# Substitutions in a nanobody designed against an ArsR family regulator

The starting design was a 112-residue nanobody (VHH) lying against a largely helical surface of an ArsR family transcriptional regulator from Candidatus Woesearchaeota. All structures and binding effects described here were computed, and none was measured experimentally.

Target sequence: MEGSNNKRTFDELREIILRDLTQSQKTINQISSETGINWKTVENHLTFLVGKGLAREIFSSKFVRIFEATEKGQAAANGGQQDNSQFEKTGEVKIG

Starting design: EVQLVESGGGLVQAGGSLRLSCVASGITSSLSAIAWYRQPPGNERDWVATIGTIFTAYADSVKGRFTVSRDNAKNTLYLQMNSLEPEDTATYYCWDIFDDIWGQGTLVTVSS

Numbering runs sequentially along each chain, without an antibody scheme. In the binder, S32 of CDR1 hydrogen-bonded to target D11, while T53, I54 and F55 of CDR2 lay along target E12, E15, I16 and R19. In CDR3, W95, I97 and F98 gathered around target L54, and D100 paired with target K72. Each variant was compared with its parent sequence, the best design at that point.

## F55L/Y58L

Two CDR2 aromatics became leucine: F55, which rested against target E15 and R19, and Y58, which had no stable target contact. With F55L/Y58L, the binder was predicted to bind much less strongly. No reliable pose emerged, so contacts could not show which substitution was responsible.

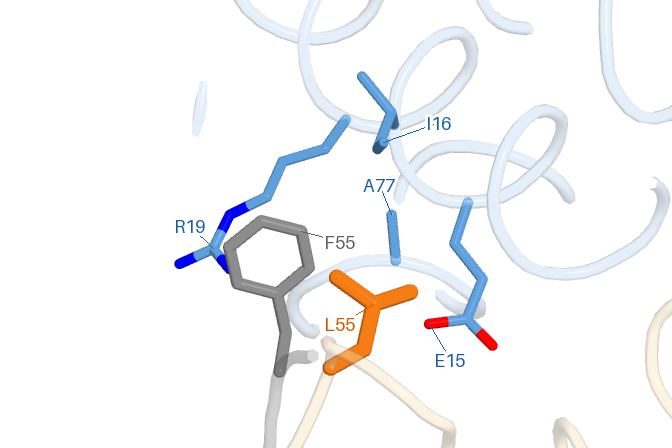
F55L is shown with target E15, I16, R19 and A77, with the old side chain gray, the new one orange and target residues blue. Dashes in these pictures mark polar contacts in a single prediction; the text follows the consensus of the predictions, so the two can differ.

## S29L/W95E

Binder S29 only grazed target R8, whereas W95 lay against target L54 and K72. Following S29L/W95E, modelled binding was far weaker. The binder could not be placed with confidence. A short, charged glutamate was probably a poor replacement for a broad ring beside a leucine, although S29L may have contributed.

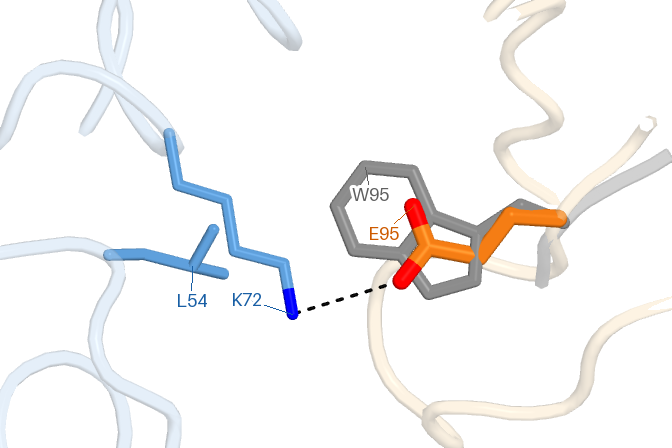
W95E is shown beside target L54 and K72.

## D100S

This substitution replaced the CDR3 aspartate that formed a salt bridge with target K72. For predicted binding, D100S was harmful. The pose became uncertain, plausibly because a neutral serine could not supply the charge pairing that helped position the loop.

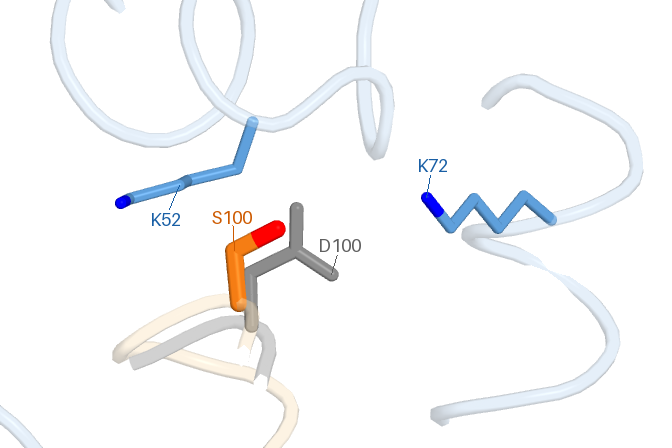
D100S appears with target K52 and K72.

## G52D/I97A

Binder G52 lightly touched target E15, and I97 sat against target L54 and A76. When G52D/I97A was introduced, the computed complex was much weaker. It had no dependable pose. Aspartate may have repelled target E15, alanine may have left a hydrophobic gap, or both.

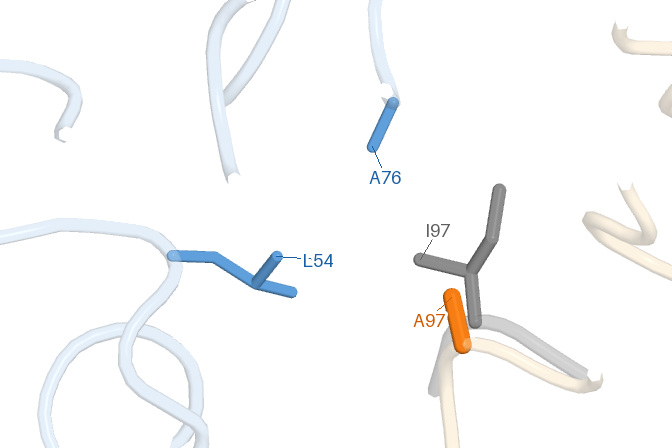
I97A is shown with target L54 and A76, with the variant laid onto the earlier design's pose.

## S32A/I97V

This variant trimmed binder S32, the hydrogen-bond partner of target D11, and I97, the neighbour of target L54 and A76. It was predicted to bind less tightly than the parent sequence. In a shifted pose, V97 kept both neighbours and binder I54 gained packing against target E15. A32 still touched target D11 but lost the hydrogen bond, a plausible cause that could not be separated from I97V.

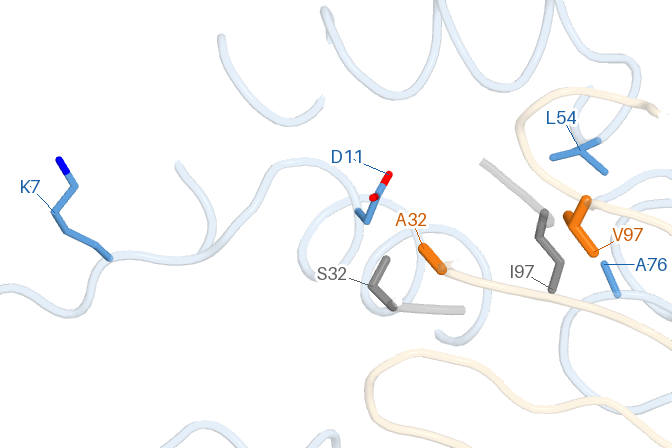
I97V and S32A are drawn with target K7, D11, L54 and A76.

## S32Y/I54K

Binder S32, bonded to target D11, was changed together with I54, which contacted target E12 and I16 and made a backbone hydrogen bond to E15. With S32Y/I54K, the binder was expected to bind far less strongly. No clear pose resulted. Tyrosine may have been too bulky, and lysine may have suited the nonpolar contact with target I16 poorly.

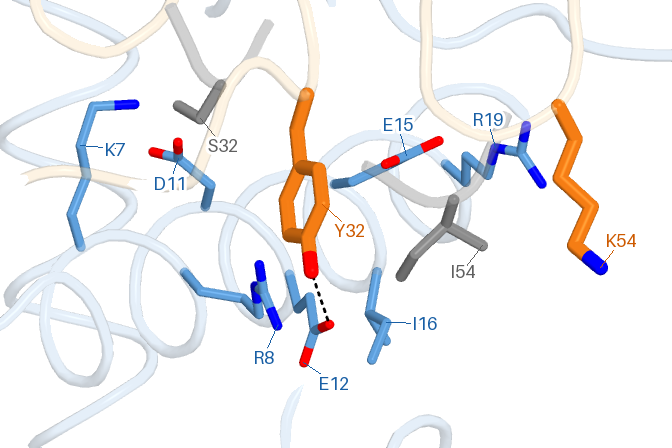
S32Y and I54K are shown among target K7, R8, D11, E12, E15, I16 and R19.

## G52N/F55Y

In CDR2, G52 made marginal contact with target E15, and F55 leaned on target E15 and R19. Following G52N/F55Y, predicted binding fell sharply. There was no trustworthy pose to explain this, though the loop may have needed glycine's small size or flexibility.

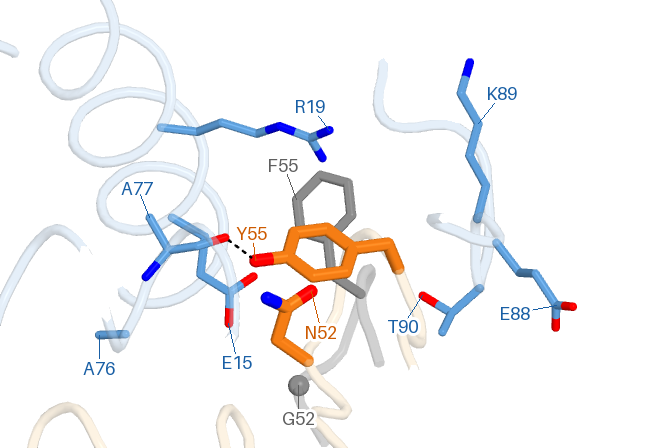
F55Y and G52N appear with target E15, R19, A76, A77 and E88 to T90.

## G52K/I97L

Lysine replaced binder G52 near target E15, and leucine replaced I97 against target L54 and A76. For modelled binding, G52K/I97L was very harmful. The binder's placement was unresolved. Acidic, neutral and basic replacements of G52 had all accompanied large losses, suggesting a problem of space or backbone shape, although none was tested alone.

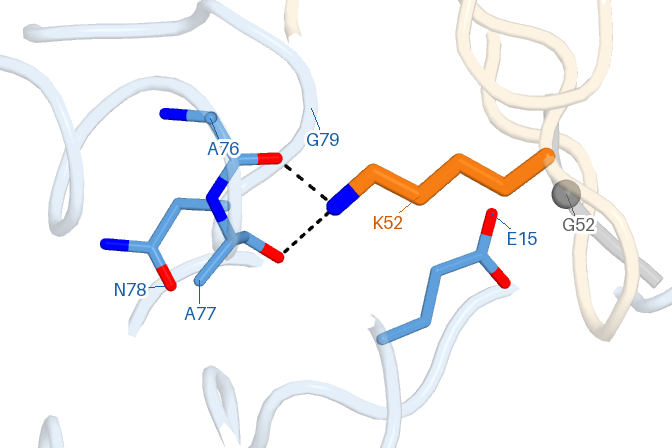
G52K is shown with target E15 and A76 to G79.

## S32G

This substitution removed the binder side chain that hydrogen-bonded to target D11. When S32G was introduced, the predicted complex was weaker. G32 only brushed target K7 and D11, and the pose moved. The backbone of binder A33 now bonded to target D11 and I54 packed against target E15, but I97 lost target L54 and binder R70 approached the like-charged target R8. The serine hydroxyl therefore seemed to help hold the binder in register.

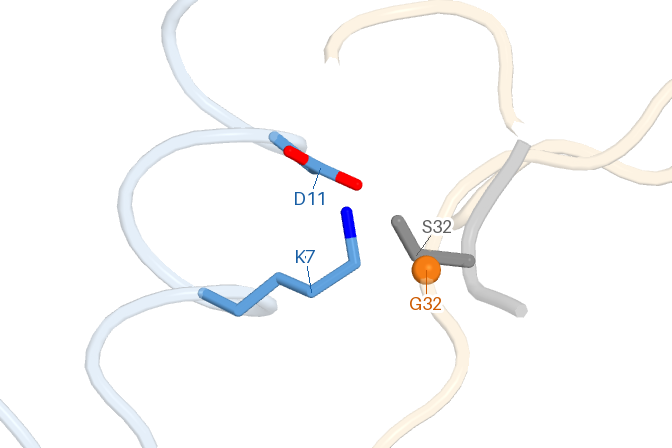
S32G is drawn beside target K7 and D11.

## F55R/A57S

Binder F55 contacted target E15 and R19, and A57 touched target N78. The F55R/A57S variant was expected to bind less tightly than the parent sequence. The pose shifted, leaving S57 skimming target Q81 and adding contacts from binder W47 to target G80 and from I54 to target E15. R55 lay against target R19, where repulsion between positive charges may have outweighed those gains.

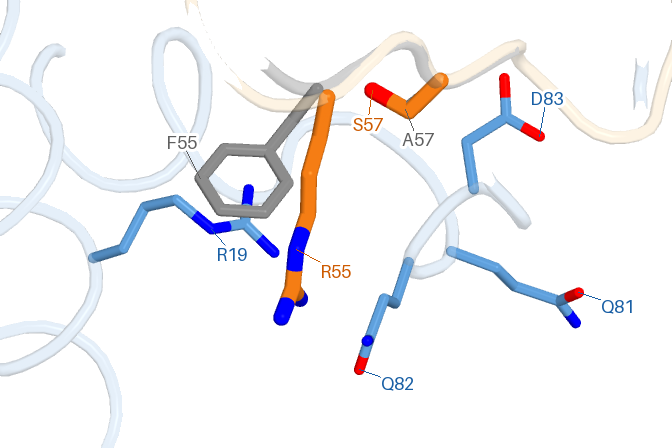
F55R and A57S are shown with target R19, Q81, Q82 and D83, with the old binder laid onto the new pose.

## A33M

The parent sequence was still the starting design, in which A33 of CDR1 had no consistent target contact. With A33M, the binder was predicted to bind much more strongly. M33 reached target E15, L18 and A77. The pose adjusted, adding hydrogen bonds from binder S30 to target D11 and from the F98 backbone to target K52. The flexible, nonpolar methionine probably filled space that alanine had left empty. This variant became the parent sequence.

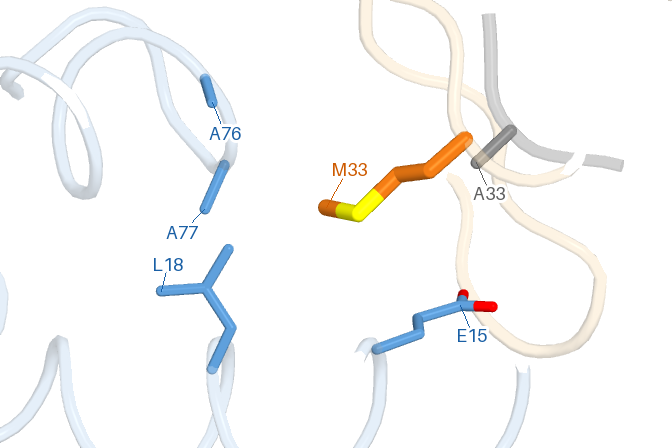
A33M appears with target E15, L18, A76 and A77.

## I54L

Binder I54 now lay against target E12, E15 and I16, with its backbone bonded to E15. Following I54L, modelled binding was about as strong as before. Leucine reproduced these contacts, suggesting that either branching pattern fitted. The parent sequence kept isoleucine.

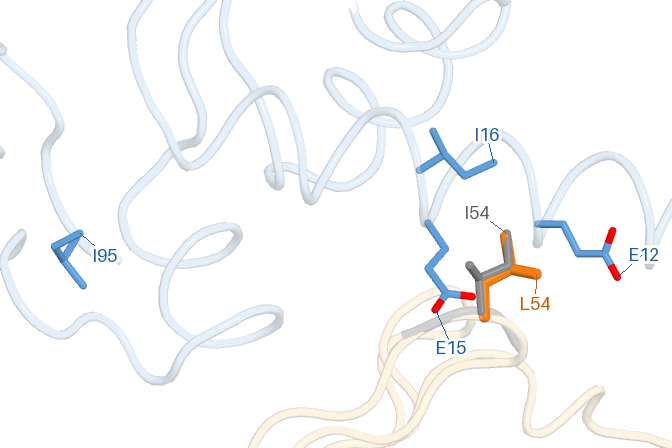
I54L is shown with target E12, E15, I16 and I95.

## T53L/A57S

Binder T53 touched target E12 and hydrogen-bonded to E15 through both side chain and backbone, while A57 now contacted target F87. For predicted binding, T53L/A57S was beneficial. L53 kept only the backbone bond but spread across target R8, D11 and E12. S57 hydrogen-bonded to target R19 and the backbone of target A77. Broader packing, the new hydroxyl or both could account for the gain, and the pair was carried forward with A33M.

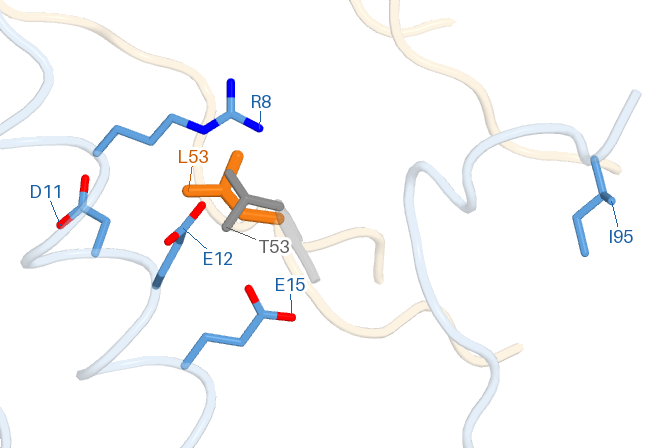
T53L is drawn with target R8, D11, E12, E15 and I95.

## F55Y/F98D

Binder F55 rested on target E15, I16 and R19, with backbone bonds to E15 and T90. F98 sat among target D11, R14, F48 and L54. When F55Y/F98D was introduced, the computed complex was far weaker. Y55 kept the backbone bonds but packed only against target R19. D98 formed a salt bridge with target R14, yet lost the ring's packing and lay near the like-charged D11. Binder S32 also lost its bond to that aspartate. Placing a charge in a partly hydrophobic site was a likely cost, though F55Y may have added to it.

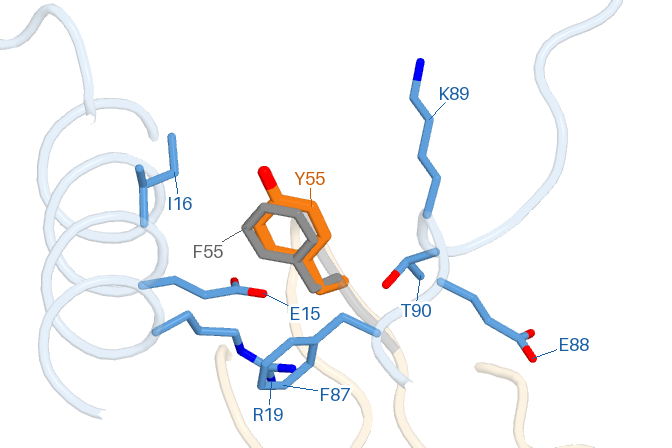
F55Y is shown with target E15, I16, R19 and F87 to T90.

## Y58Q/D99N

Binder Y58 lay against target E88, and D99 of CDR3 scarcely reached target K7. The Y58Q/D99N variant was predicted to bind about as tightly as the parent sequence. Q58 grazed target Q86, N99 had no lasting contact, and the binder I54 backbone gained a hydrogen bond to target T90. Both substituted positions appeared peripheral, and neither substitution was retained.

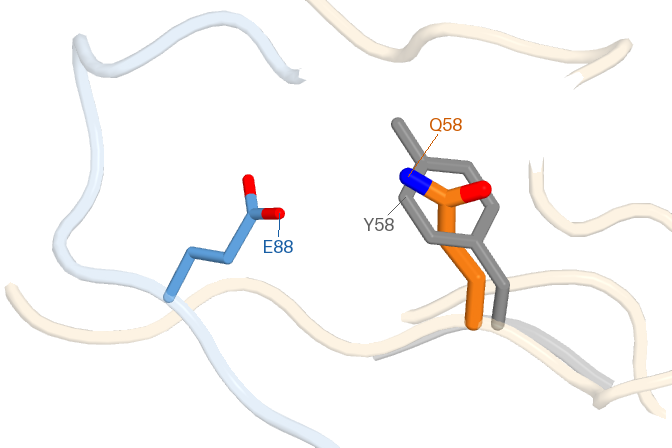
Y58Q appears beside target E88.

## I54W/F98I

Binder I54 contacted target E12, E15 and I16, with backbone bonds to E15 and T90, while F98 occupied the site formed by target D11, R14, F48 and L54. With I54W/F98I, the binder was expected to bind much less strongly. No reliable pose was obtained. Tryptophan may have crowded the target helix, and isoleucine may have failed to fill the ring's space.

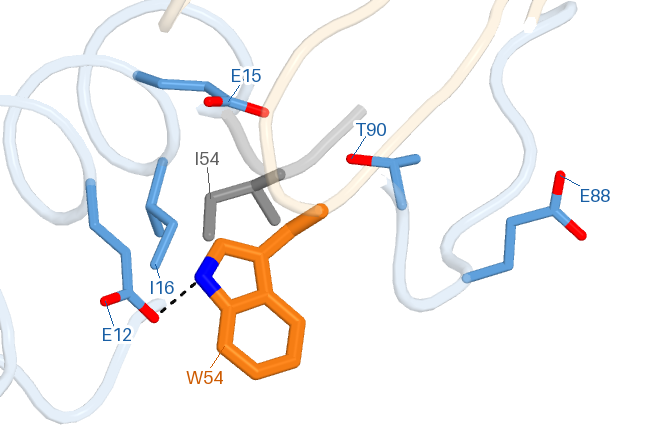
I54W is drawn with target E12, E15, I16, E88 and T90.

## F55E/D99K

Glutamate replaced binder F55, which lay on target E15, I16 and R19, and lysine replaced D99, at the edge of target K7. Following F55E/D99K, predicted binding was stronger. E55 packed against target R19 and made backbone hydrogen bonds to E15 and R19, while K99 sat near the like-charged target K7. Binder F98 gained contact with target L49, although L53 lost target R8 and D60 lost a bond to target Q86. An acidic residue beside R19 may have helped, but no salt bridge was seen and neither substitution was isolated. Both entered the parent sequence.

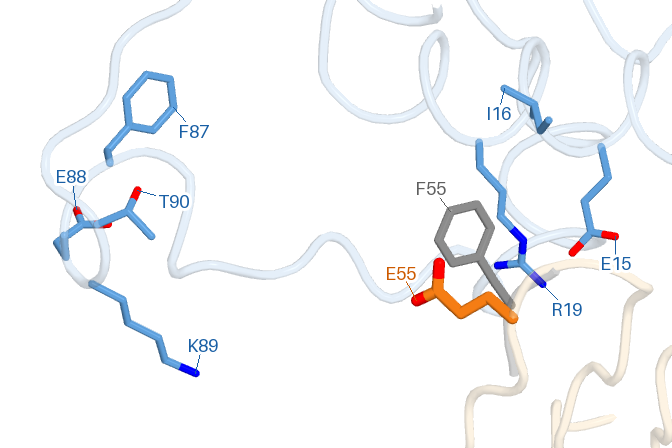
F55E is shown with target E15, I16, R19 and F87 to T90.

## F98Y

Binder F98 was now surrounded by target D11, R14, E15, F48, L49 and L54. For modelled binding, adding a hydroxyl through F98Y was very harmful. In a shifted pose, Y98 hydrogen-bonded to the backbone of target E15 but no longer packed against E15 or L49. The site probably had too little room for the extra polar group, and phenylalanine was retained.

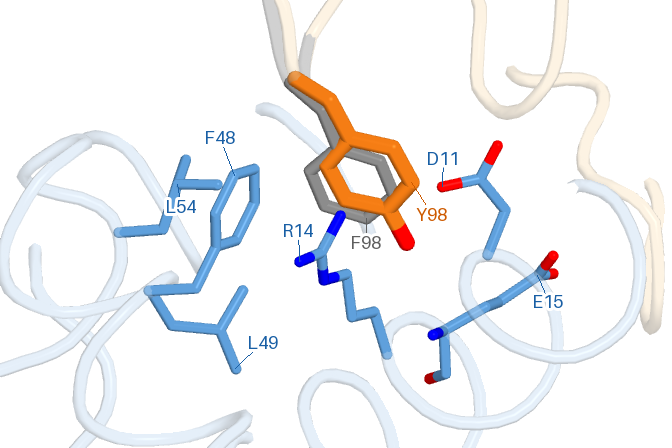
F98Y appears with target D11, R14, E15, F48, L49 and L54, with the old binder laid onto the new pose.

## A33M/T53L/F55E/A57S/D99K

The best design overall combined these five substitutions. It had a confidently modelled interface and was predicted to bind far more strongly than the starting design.

Final design: EVQLVESGGGLVQAGGSLRLSCVASGITSSLSMIAWYRQPPGNERDWVATIGLIETSYADSVKGRFTVSRDNAKNTLYLQMNSLEPEDTATYYCWDIFKDIWGQGTLVTVSS

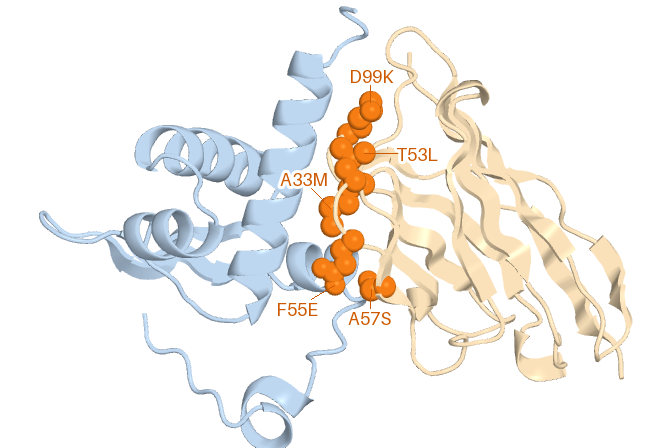
The whole final complex is shown with the target pale blue, the binder pale orange and the side chains that differ from the start as orange spheres.

Against this target, the predictions favored nonpolar packing bordered by specific polar contacts. Methionine at binder position 33, reaching target L18 and A77, gave the only gain traceable to a single substitution. Phenylalanine was preferred at 98, against target F48, L49 and L54, with binder W95 and I97 covering the adjoining surface. Around this core, the predictions favored serine at 32 for target D11 and an acidic residue at 100 for target K72. Binder Y37, W47 and T50 also contacted the target between A75 and Q81 but were never varied.

In CDR2, the favored arrangement kept glycine at 52, a medium aliphatic side chain at 54 and backbone hydrogen bonds to target E15. Binder L53 with S57, and E55 with K99, were supported only as pairs. The predictions disfavored removing the hydroxyl at binder position 32, neutralizing 100 or adding polarity at 98. Less directly, paired substitutions argued against a side chain at 52, a bulky or charged residue at 54, a positive charge at 55 and smaller residues at 95 or 97.